# Antibody side chains at the surface of a sulfur carrier protein

The target is the molybdopterin synthase sulfur carrier subunit from Halobacteriales.

Target sequence (residues cited without a prefix): MTVQVEFSERLTERVGTSGAYVSVDDETTVAEVVESLAAEFGPERLSSDTTAIRESAVGSESLSARATVTPGDRLRLVSHT

Starting Fv (heavy chain HC and light chain LC, each numbered sequentially): VH: EVQLLESGGGLVQPGGSLRLSCAASGFNLSSSSISWVRQAPGKGLEWVSAISGPGGIAYYADSVKGRFTISRDNSKNTLYLQMNSLRAEDTAVYYCAKRGADSDYWGQGTLVTVSS VL: DIQMTQSPSSLSASVGDRVTITCRASQSFSNFVNWYQQKPGKAPKLLIYATDNLASGVPSRFSGSGSGTDFTLTISSLQPEDFATYYCQQEDYLFRWTFGQGTKVEIK

Structure prediction before any mutation:
Amino acid sequence: MTVQVEFSERLTERVGTSGAYVSVDDETTVAEVVESLAAEFGPERLSSDTTAIRESAVGSESLSARATVTPGDRLRLVSHT
Amino acid sequence: EVQLLESGGGLVQPGGSLRLSCAASGFNLSSSSISWVRQAPGKGLEWVSAISGPGGIAYYADSVKGRFTISRDNSKNTLYLQMNSLRAEDTAVYYCAKRGADSDYWGQGTLVTVSS
Amino acid sequence: DIQMTQSPSSLSASVGDRVTITCRASQSFSNFVNWYQQKPGKAPKLLIYATDNLASGVPSRFSGSGSGTDFTLTISSLQPEDFATYYCQQEDYLFRWTFGQGTKVEIK
């Protein structure tokens, strides 16, 4: 099972792709998703101001590092730097 | 139950080296990220280094880059901090710490004193 | 890099008082802030995580709030065991933590 991650335009430029899929289970945290992306693309590409946002039909929600994800979630990573 | 126990602190001269250990129980270091945080006497908390669980990626504060090395031995479930080229400003109590879901886990700390 | 600035550096209050400690982040992101309590000779203890969630085993007199750059820890009715130093902390997803400088609370 996976979550879909989309990168903001600024992160797309640094990472080199607009998105990725990350393997998860029902206990996987947002921090673990970001760790998987750092392992794949390099931790220097993910600045400390990176924010994870869960997108759904009802709106957008900023997620803390400790929040869990659900397989099938759509996440967007945003950075200002 | 998650427990962390630091050891290896002591008195060392400037320029010297010391290796700290953090024995972990109640979880596997290979699956969880863990940090070193220090506190100089009478001062606040300062993050020093971390190692990620799944990828084993090491991170360092600028103040210690090039001098300190974080590592782990998964067979012993033990985290290490190798401290080289020690300076007086490295004098502190060193804690290892782990993020939990709705709590954190900290060891009791081990004192490193860097003095002539 | 994000800097966390706490105020006040210290305060004195009486048992039963409402105490408020603030923390300001240097940048306005969708930041989450943790709060820690530390008593002399002890390791820090998590009080509040993700800005406004009470950590396990923490009394309900502690609460957190905030958004953007401004975050607050509140103790609704100060107790004698609340004598401690309090730290705010911004938590990077990759465990690159930033602590505020601390606020010492003295009970009189």
């Amino acid at each position: 099972m996976t979550v879909q991650v989309e990168f903001s335009e600024r992160l797309t430029e640094r990472v080199g792709t607009s998105g990725a899929y990350v393997s998860v289970d029902d206990e996987t945290t947002v921090a673990e998703v970001v760790e998987s992306l750092a392992a794949e693309f390099g931790p220097e590409r993910l600045s400390s101001d990176t924010t994870a946002i869960r997108e759904s039909a009802v709106g957008s929600e900023s997620l803390s590092a400790r929040a869990t994800v659900t397989p099938g979630d759509r996440l967007r990573l945003v950075s200002h730097t | 139950e998650v427990q962390l126990l630091e050891s290896g602190g002591g008195l060392v001269q400037p320029g010297g080296s010391l290796r700290l250990s953090c024995a972990a129980s109640g979880f596997n270091l290979s699956s969880s990220s863990i940090s070193w945080v220090r506190q100089a006497p009478g001062k606040g908390l300062e993050w020093v280094s971390a190692i990620s669980g799944p990828g084993g990626i090491a991170y360092y504060a600028d103040s210690v880059k090039g001098r300190f090395t974080i590592s782990r031995d998964n067979s012993k479930n033990t985290l290490y901090l190798q401290m080289n080229s020690l300076r007086a400003e490295d004098t502190a109590v060193y804690y290892c710490a782990k993020r939990g879901a709705d709590s954190d886990y900290w060891g009791q700390g081990t004192l490193v004193t860097v003095s002539s | 890099d994000i800097q966390m600035t706490q105020s006040p550096s210290s305060l004195s209050a009486s048992v039963g008082d409402r105490v408020t400690i603030t923390c300001r982040a240097s940048q306005s992101f969708s930041n989450f802030v943790n709060w820690y309590q530390q008593k002399p000779g002890k390791a820090p203890k998590l009080l509040i995580y993700a800005t406004d969630n009470l950590a396990s085993g923490v009394p309900s007199r502690f609460s957190g709030s905030g958004s953007g750059t401004d975050f607050t820890l509140t103790i609704s009715s100060l107790q004698p065991e609340d004598f401690a130093t309090y730290y705010c902390q911004q938590e990077d997803y990759l465990f690159r933590w930033t602590f505020g400088q601390g606020t010492k609370v003295e009970i009189k």

All structures and effects on binding described here are computed from a model's assessment of the interface, and none is measured.

## The light chain along target residues S62 to R66

The first variant pairs LC F32K with LC F95W and is computed to be neutral, so the starting design remains the reference, the best design so far. The LC F32 ring lies against S62, L63 and S64 in a target loop, and lysine keeps the serines but loses L63. LC F95 only grazes E35, and tryptophan finds no steady partner. LC Y93 also leaves S64.

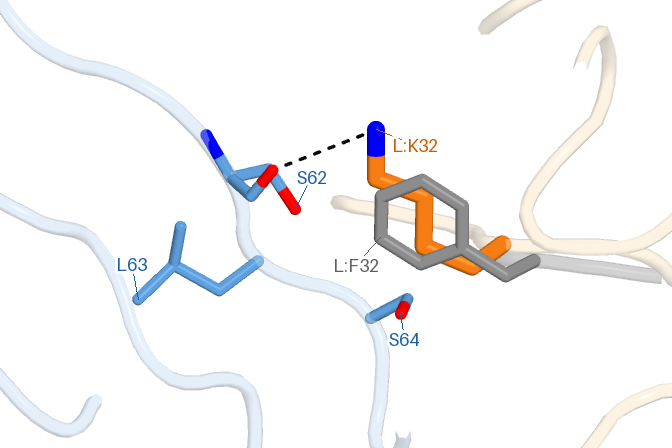
LC F32K beside S62, L63 and S64, with the old side chain gray, the new one orange and target residues blue. Here and below, any dashes link polar atoms that lie close in one sampled model; the discussion ignores those that don't recur across predictions.

LC E91V with LC F95N gives a large predicted loss. In the reference, LC E91 rests against A65 and forms a salt bridge with R66, whereas the variant cannot be placed reliably on the target. Removing the charge that pairs with R66 is a likelier cause than changing the marginal LC F95, although the effects are not separated.

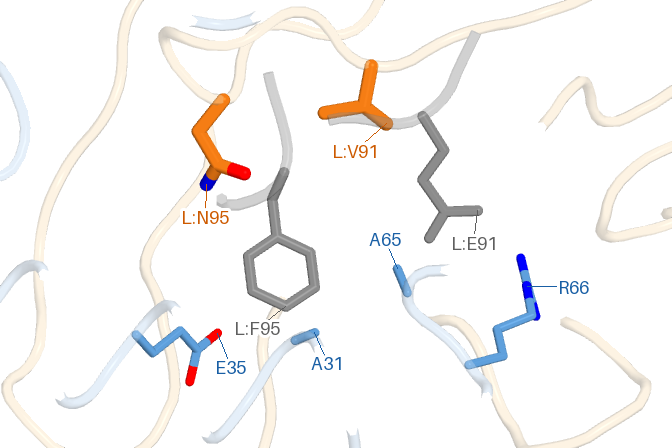
LC E91V and LC F95N laid onto the reference pose, near A31, E35, A65 and R66.

LC Y49H, a framework substitution, is computed to be favorable and becomes the reference. Both rings lie against R66, so the difference shows in their neighbors: LC Y36 now hydrogen bonds to R66, and LC E91 adds packing to its salt bridge. The smaller ring may let the arginine settle more closely among them. Elsewhere, HC P54 meets S36, while LC S30 loses its hydrogen bond to S62 and LC Y93 leaves S64.

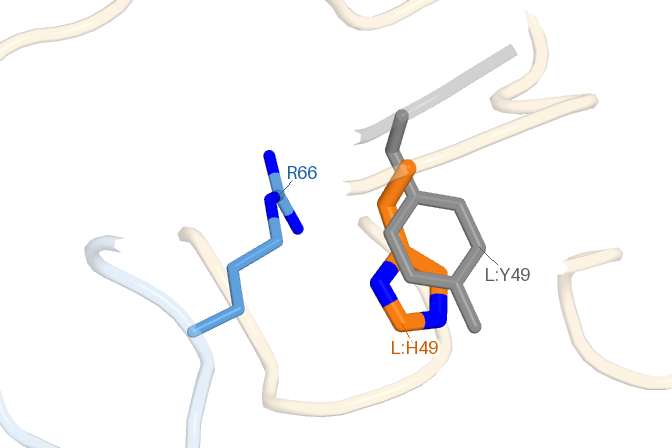
LC Y49H next to R66.

For LC N34F, the prediction is strongly unfavorable. Asparagine hardly reaches R66, and phenylalanine presses against it, but the backbone hydrogen bonds from HC G100 and HC S103 to R66 disappear. HC Y59 also loses P43. The bulky ring probably disturbs the arginine's polar surroundings, a cost that new packing does not repay.

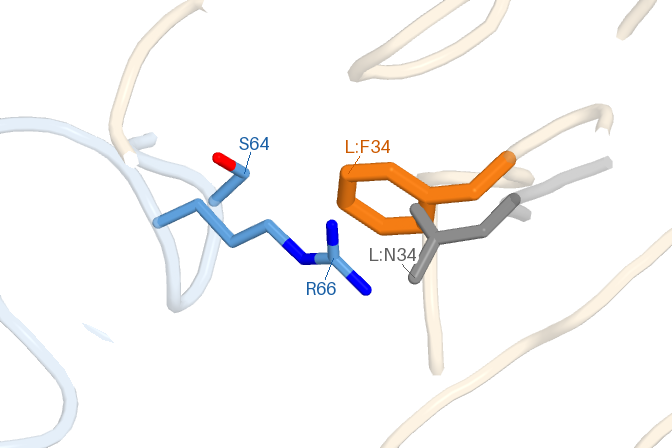
LC N34F with S64 and R66.

Combining HC R99K with LC A50M brings a large predicted loss. In this reference, HC R99 forms a salt bridge with E35 and lies against R66, and lysine holds neither. LC A50 only brushes S64, while methionine contacts Q4 and G19, with the antibody in a different pose. Either substitution could drive that rearrangement.

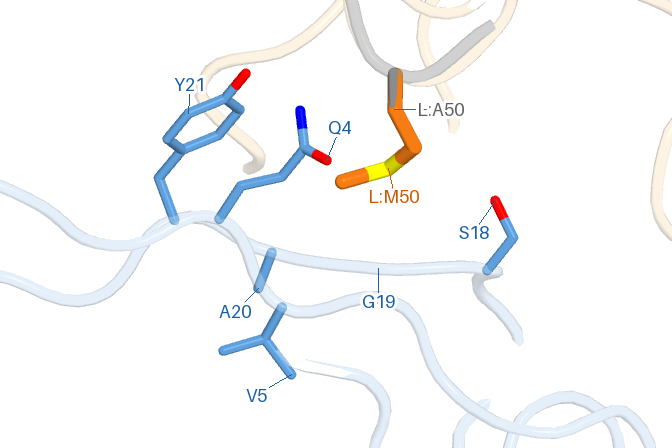
LC A50M near Q4, G19 and their neighbors, with the old binder laid onto the new pose.

LC F32P plus LC E91Q is computed to be highly unfavorable. No dependable pose emerges. Proline removes the ring covering S62 to S64 and constrains the backbone, while glutamine keeps roughly the shape of glutamate without its charge. Both variants that neutralize LC E91 fare badly, suggesting that its salt bridge to R66 matters, though each carries a second substitution.

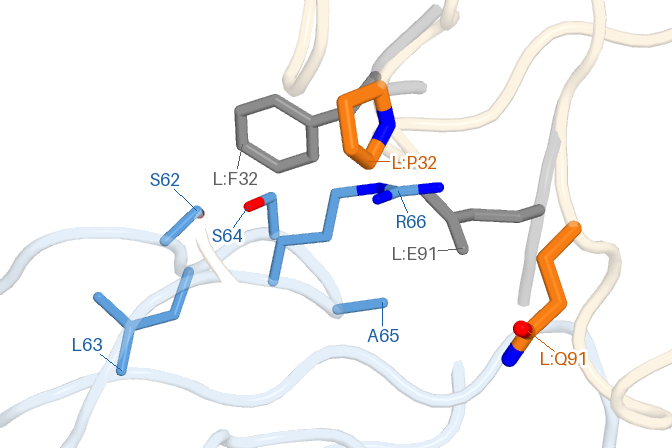
LC F32P and LC E91Q laid onto the reference pose, along S62 to R66.

## The E35 helix and neighboring target loops

HC P54V together with LC S30N yields a predicted gain, and both pass into the reference. Valine keeps proline's contacts with E35 and S36 and adds a backbone hydrogen bond to E35, plausibly because it has the amide hydrogen that proline lacks. Nearby, HC S52 also meets E35. LC N30 reaches T51, where serine had no steady partner, so either substitution may contribute.

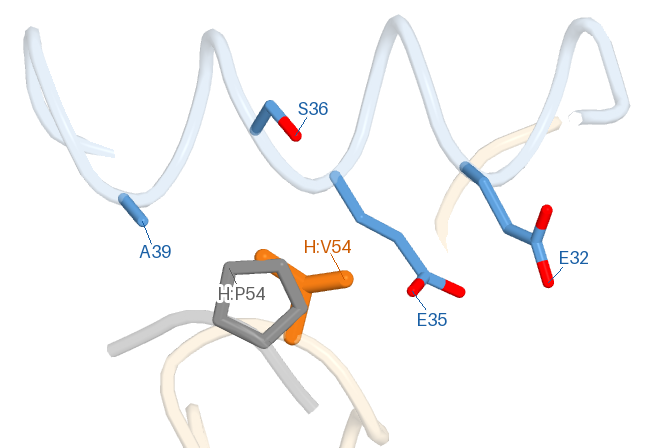
HC P54V beside E32, E35, S36 and A39.

With HC G53H and LC R96M, predicted binding is essentially unchanged, and the reference stands. HC G53 only skims E35, whereas histidine rests against E32. Methionine gives up the hydrogen bond from LC R96 to the backbone of L46. These changes may offset each other, or both may matter little.

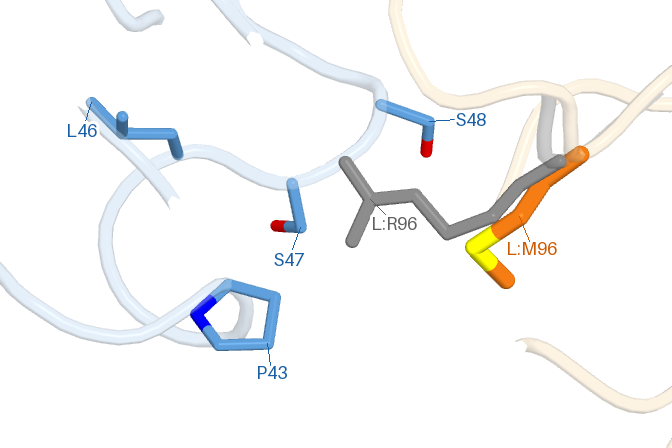
LC R96M near P43, L46, S47 and S48.

The variant with HC V54L and LC F32H is computed to be unfavorable. Leucine touches S36 and A39 but loses E35, including the backbone hydrogen bond. Histidine retains only S64 from the stretch that phenylalanine covers, and LC L94 loses A38. Contacts thin at both the helix and the loop, so the cost cannot be assigned to one site.

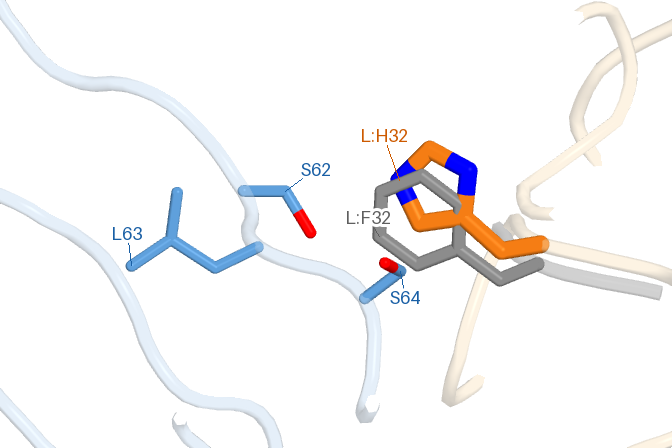
LC F32H alongside S62, L63 and S64.

## The heavy chain around R66

HC S52A with HC R99I is computed to be favorable, and this variant becomes the reference. Alanine lies against E35 as serine does, and isoleucine takes over the contact with R66. New packing appears elsewhere: HC V54 with E32, LC I2 with S48, and LC Y93 with S64. Removing a positive charge beside R66 may help, especially as HC R99 shows no salt bridge to E35 in the preceding reference, but neither substitution is tested alone.

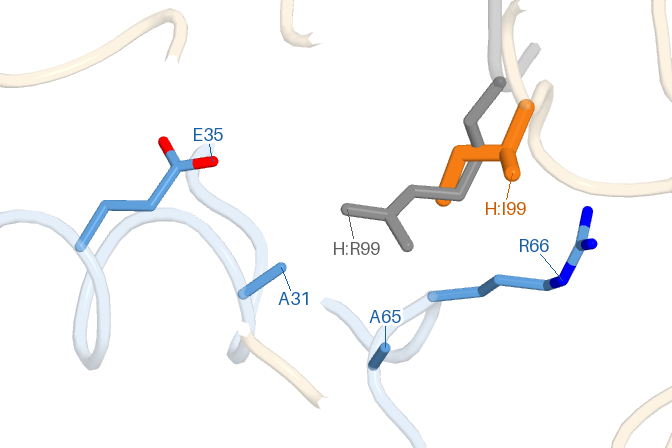
HC R99I among A31, E35, A65 and R66.

A predicted loss follows from HC I99S and HC S103G. Serine scarcely reaches R66, against which isoleucine packs. Glycine turns a faint contact at HC position 103 into a backbone hydrogen bond to R66, while LC Q90 loses its hydrogen bond to the backbone of S48. The new bond apparently does not make up for what is lost.

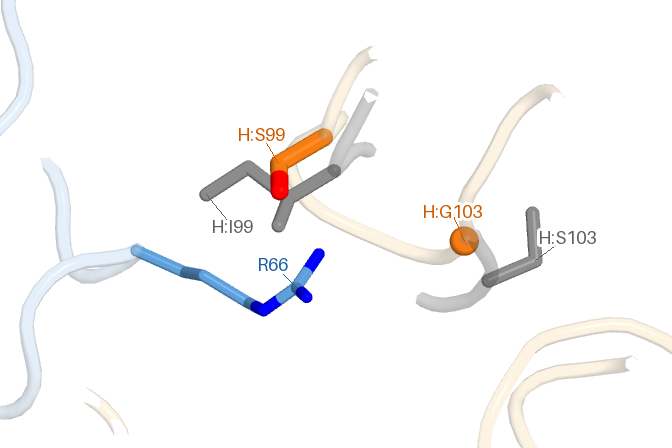
HC I99S and HC S103G around R66.

HC I99V and LC A50V are together computed to be unfavorable. HC V99 still touches R66, and LC V50 meets S64 more fully than alanine does. However, LC H49 loses R66, and both LC I2 and LC Q90 lose S48. Modest changes in side chain size may be enough to shift how the light chain sits.

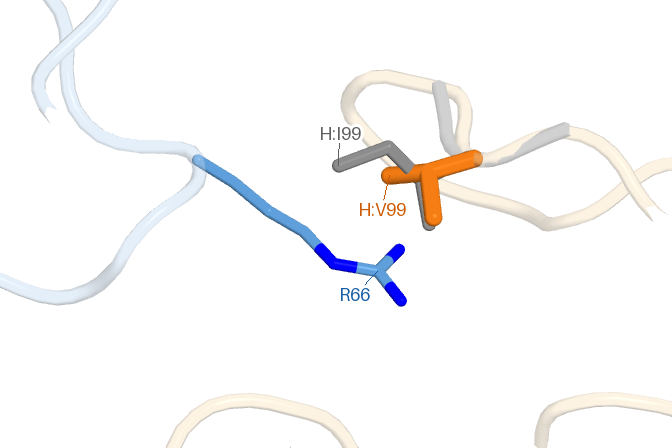
HC I99V beside R66.

## The target surface from E32 to D49

Introducing HC S31Y and LC R96F produces a predicted loss. Neither new ring finds a steady partner, so the faint contact of HC S31 with E32 and the hydrogen bond from LC R96 to L46 both go. LC I2 also leaves S48 and D49, and LC Q90 loses its bond to S48. Since the neutral variant containing LC R96M lacks the L46 bond too, these wider losses may be the better explanation.

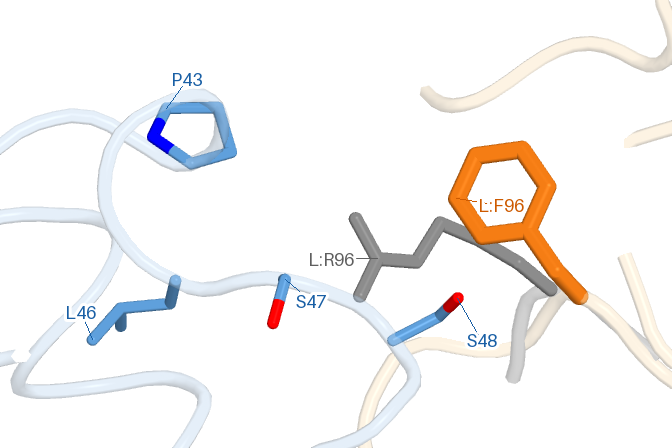
LC R96F near P43, L46, S47 and S48.

On its own, HC I57N is computed to be unfavorable. Isoleucine covers a nonpolar patch formed by A38, A39 and P43, which asparagine only grazes. A polar amide is probably a poor match for these methyl groups and the proline ring. The light chain both gains and loses contacts, with the bond from LC Q90 to S48 among the losses.

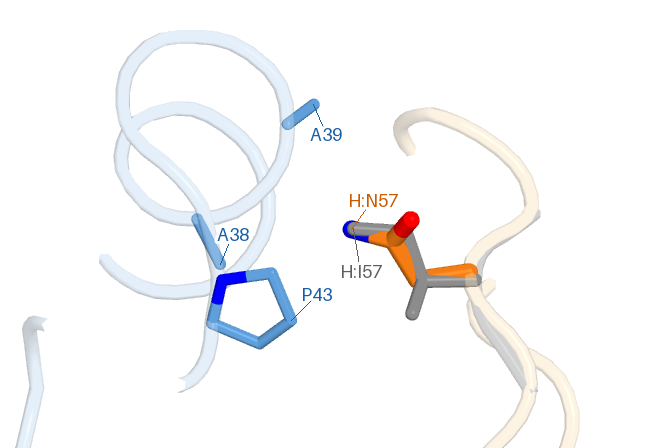
HC I57N facing A38, A39 and P43.

HC V54I with HC G100T gives a predicted loss. Isoleucine keeps valine's contacts with E32, E35 and S36, and threonine keeps the backbone hydrogen bond to R66, so the local contacts do not explain the result. Farther away, the light chain gains contacts with R66 and L46 but loses those of LC I2 and LC Q90 around S48 and D49, which may be the cost.

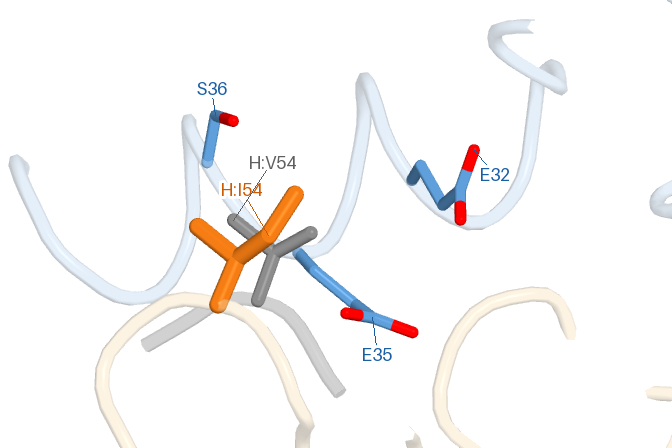
HC V54I beside E32, E35 and S36.

## What the target asks of a binder

The best design carries HC S52A, HC P54V, HC R99I, LC S30N and LC Y49H, which together give a large predicted gain over the start.

Final sequence: VH: EVQLLESGGGLVQPGGSLRLSCAASGFNLSSSSISWVRQAPGKGLEWVSAIAGVGGIAYYADSVKGRFTISRDNSKNTLYLQMNSLRAEDTAVYYCAKIGADSDYWGQGTLVTVSS VL: DIQMTQSPSSLSASVGDRVTITCRASQSFNNFVNWYQQKPGKAPKLLIHATDNLASGVPSRFSGSGSGTDFTLTISSLQPEDFATYYCQQEDYLFRWTFGQGTKVEIK

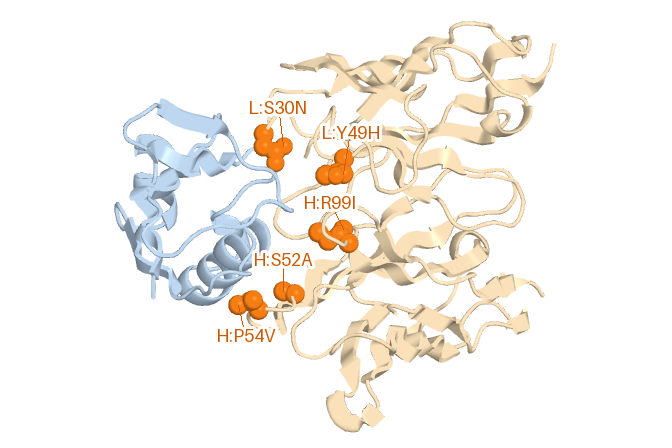
The final complex, with the target pale blue, the binder pale orange and side chains that differ from the start as orange spheres.

Around R66, the predictions favor acidic partners at LC E91 and HC D104, a backbone hydrogen bond from HC G100, and packing from LC H49 and HC I99. Aromatic side chains cover the adjoining surface. LC F32 spans S62 to S64, while LC Y93, never varied here, lies among V30, V34, T51 and A65 and hydrogen bonds to the target backbone at A52 and L63.

Along the helix, the favored design offers E35 hydrogen bonds from HC S33 and the backbone of HC V54. Nonpolar packing comes from HC A52, HC V54 and LC L94, with HC I57 and HC Y59 continuing it toward P43.

The clearest things to avoid are a bulky ring at LC position 34 and a polar amide at HC position 57. Paired substitutions also argue, less directly, against neutralizing LC E91, shrinking HC I99 or enlarging HC V54. The predictions further favor keeping LC I2 and LC Q90 against the S48 loop, since contacts there disappear in several unfavorable variants, even when the substitutions lie elsewhere.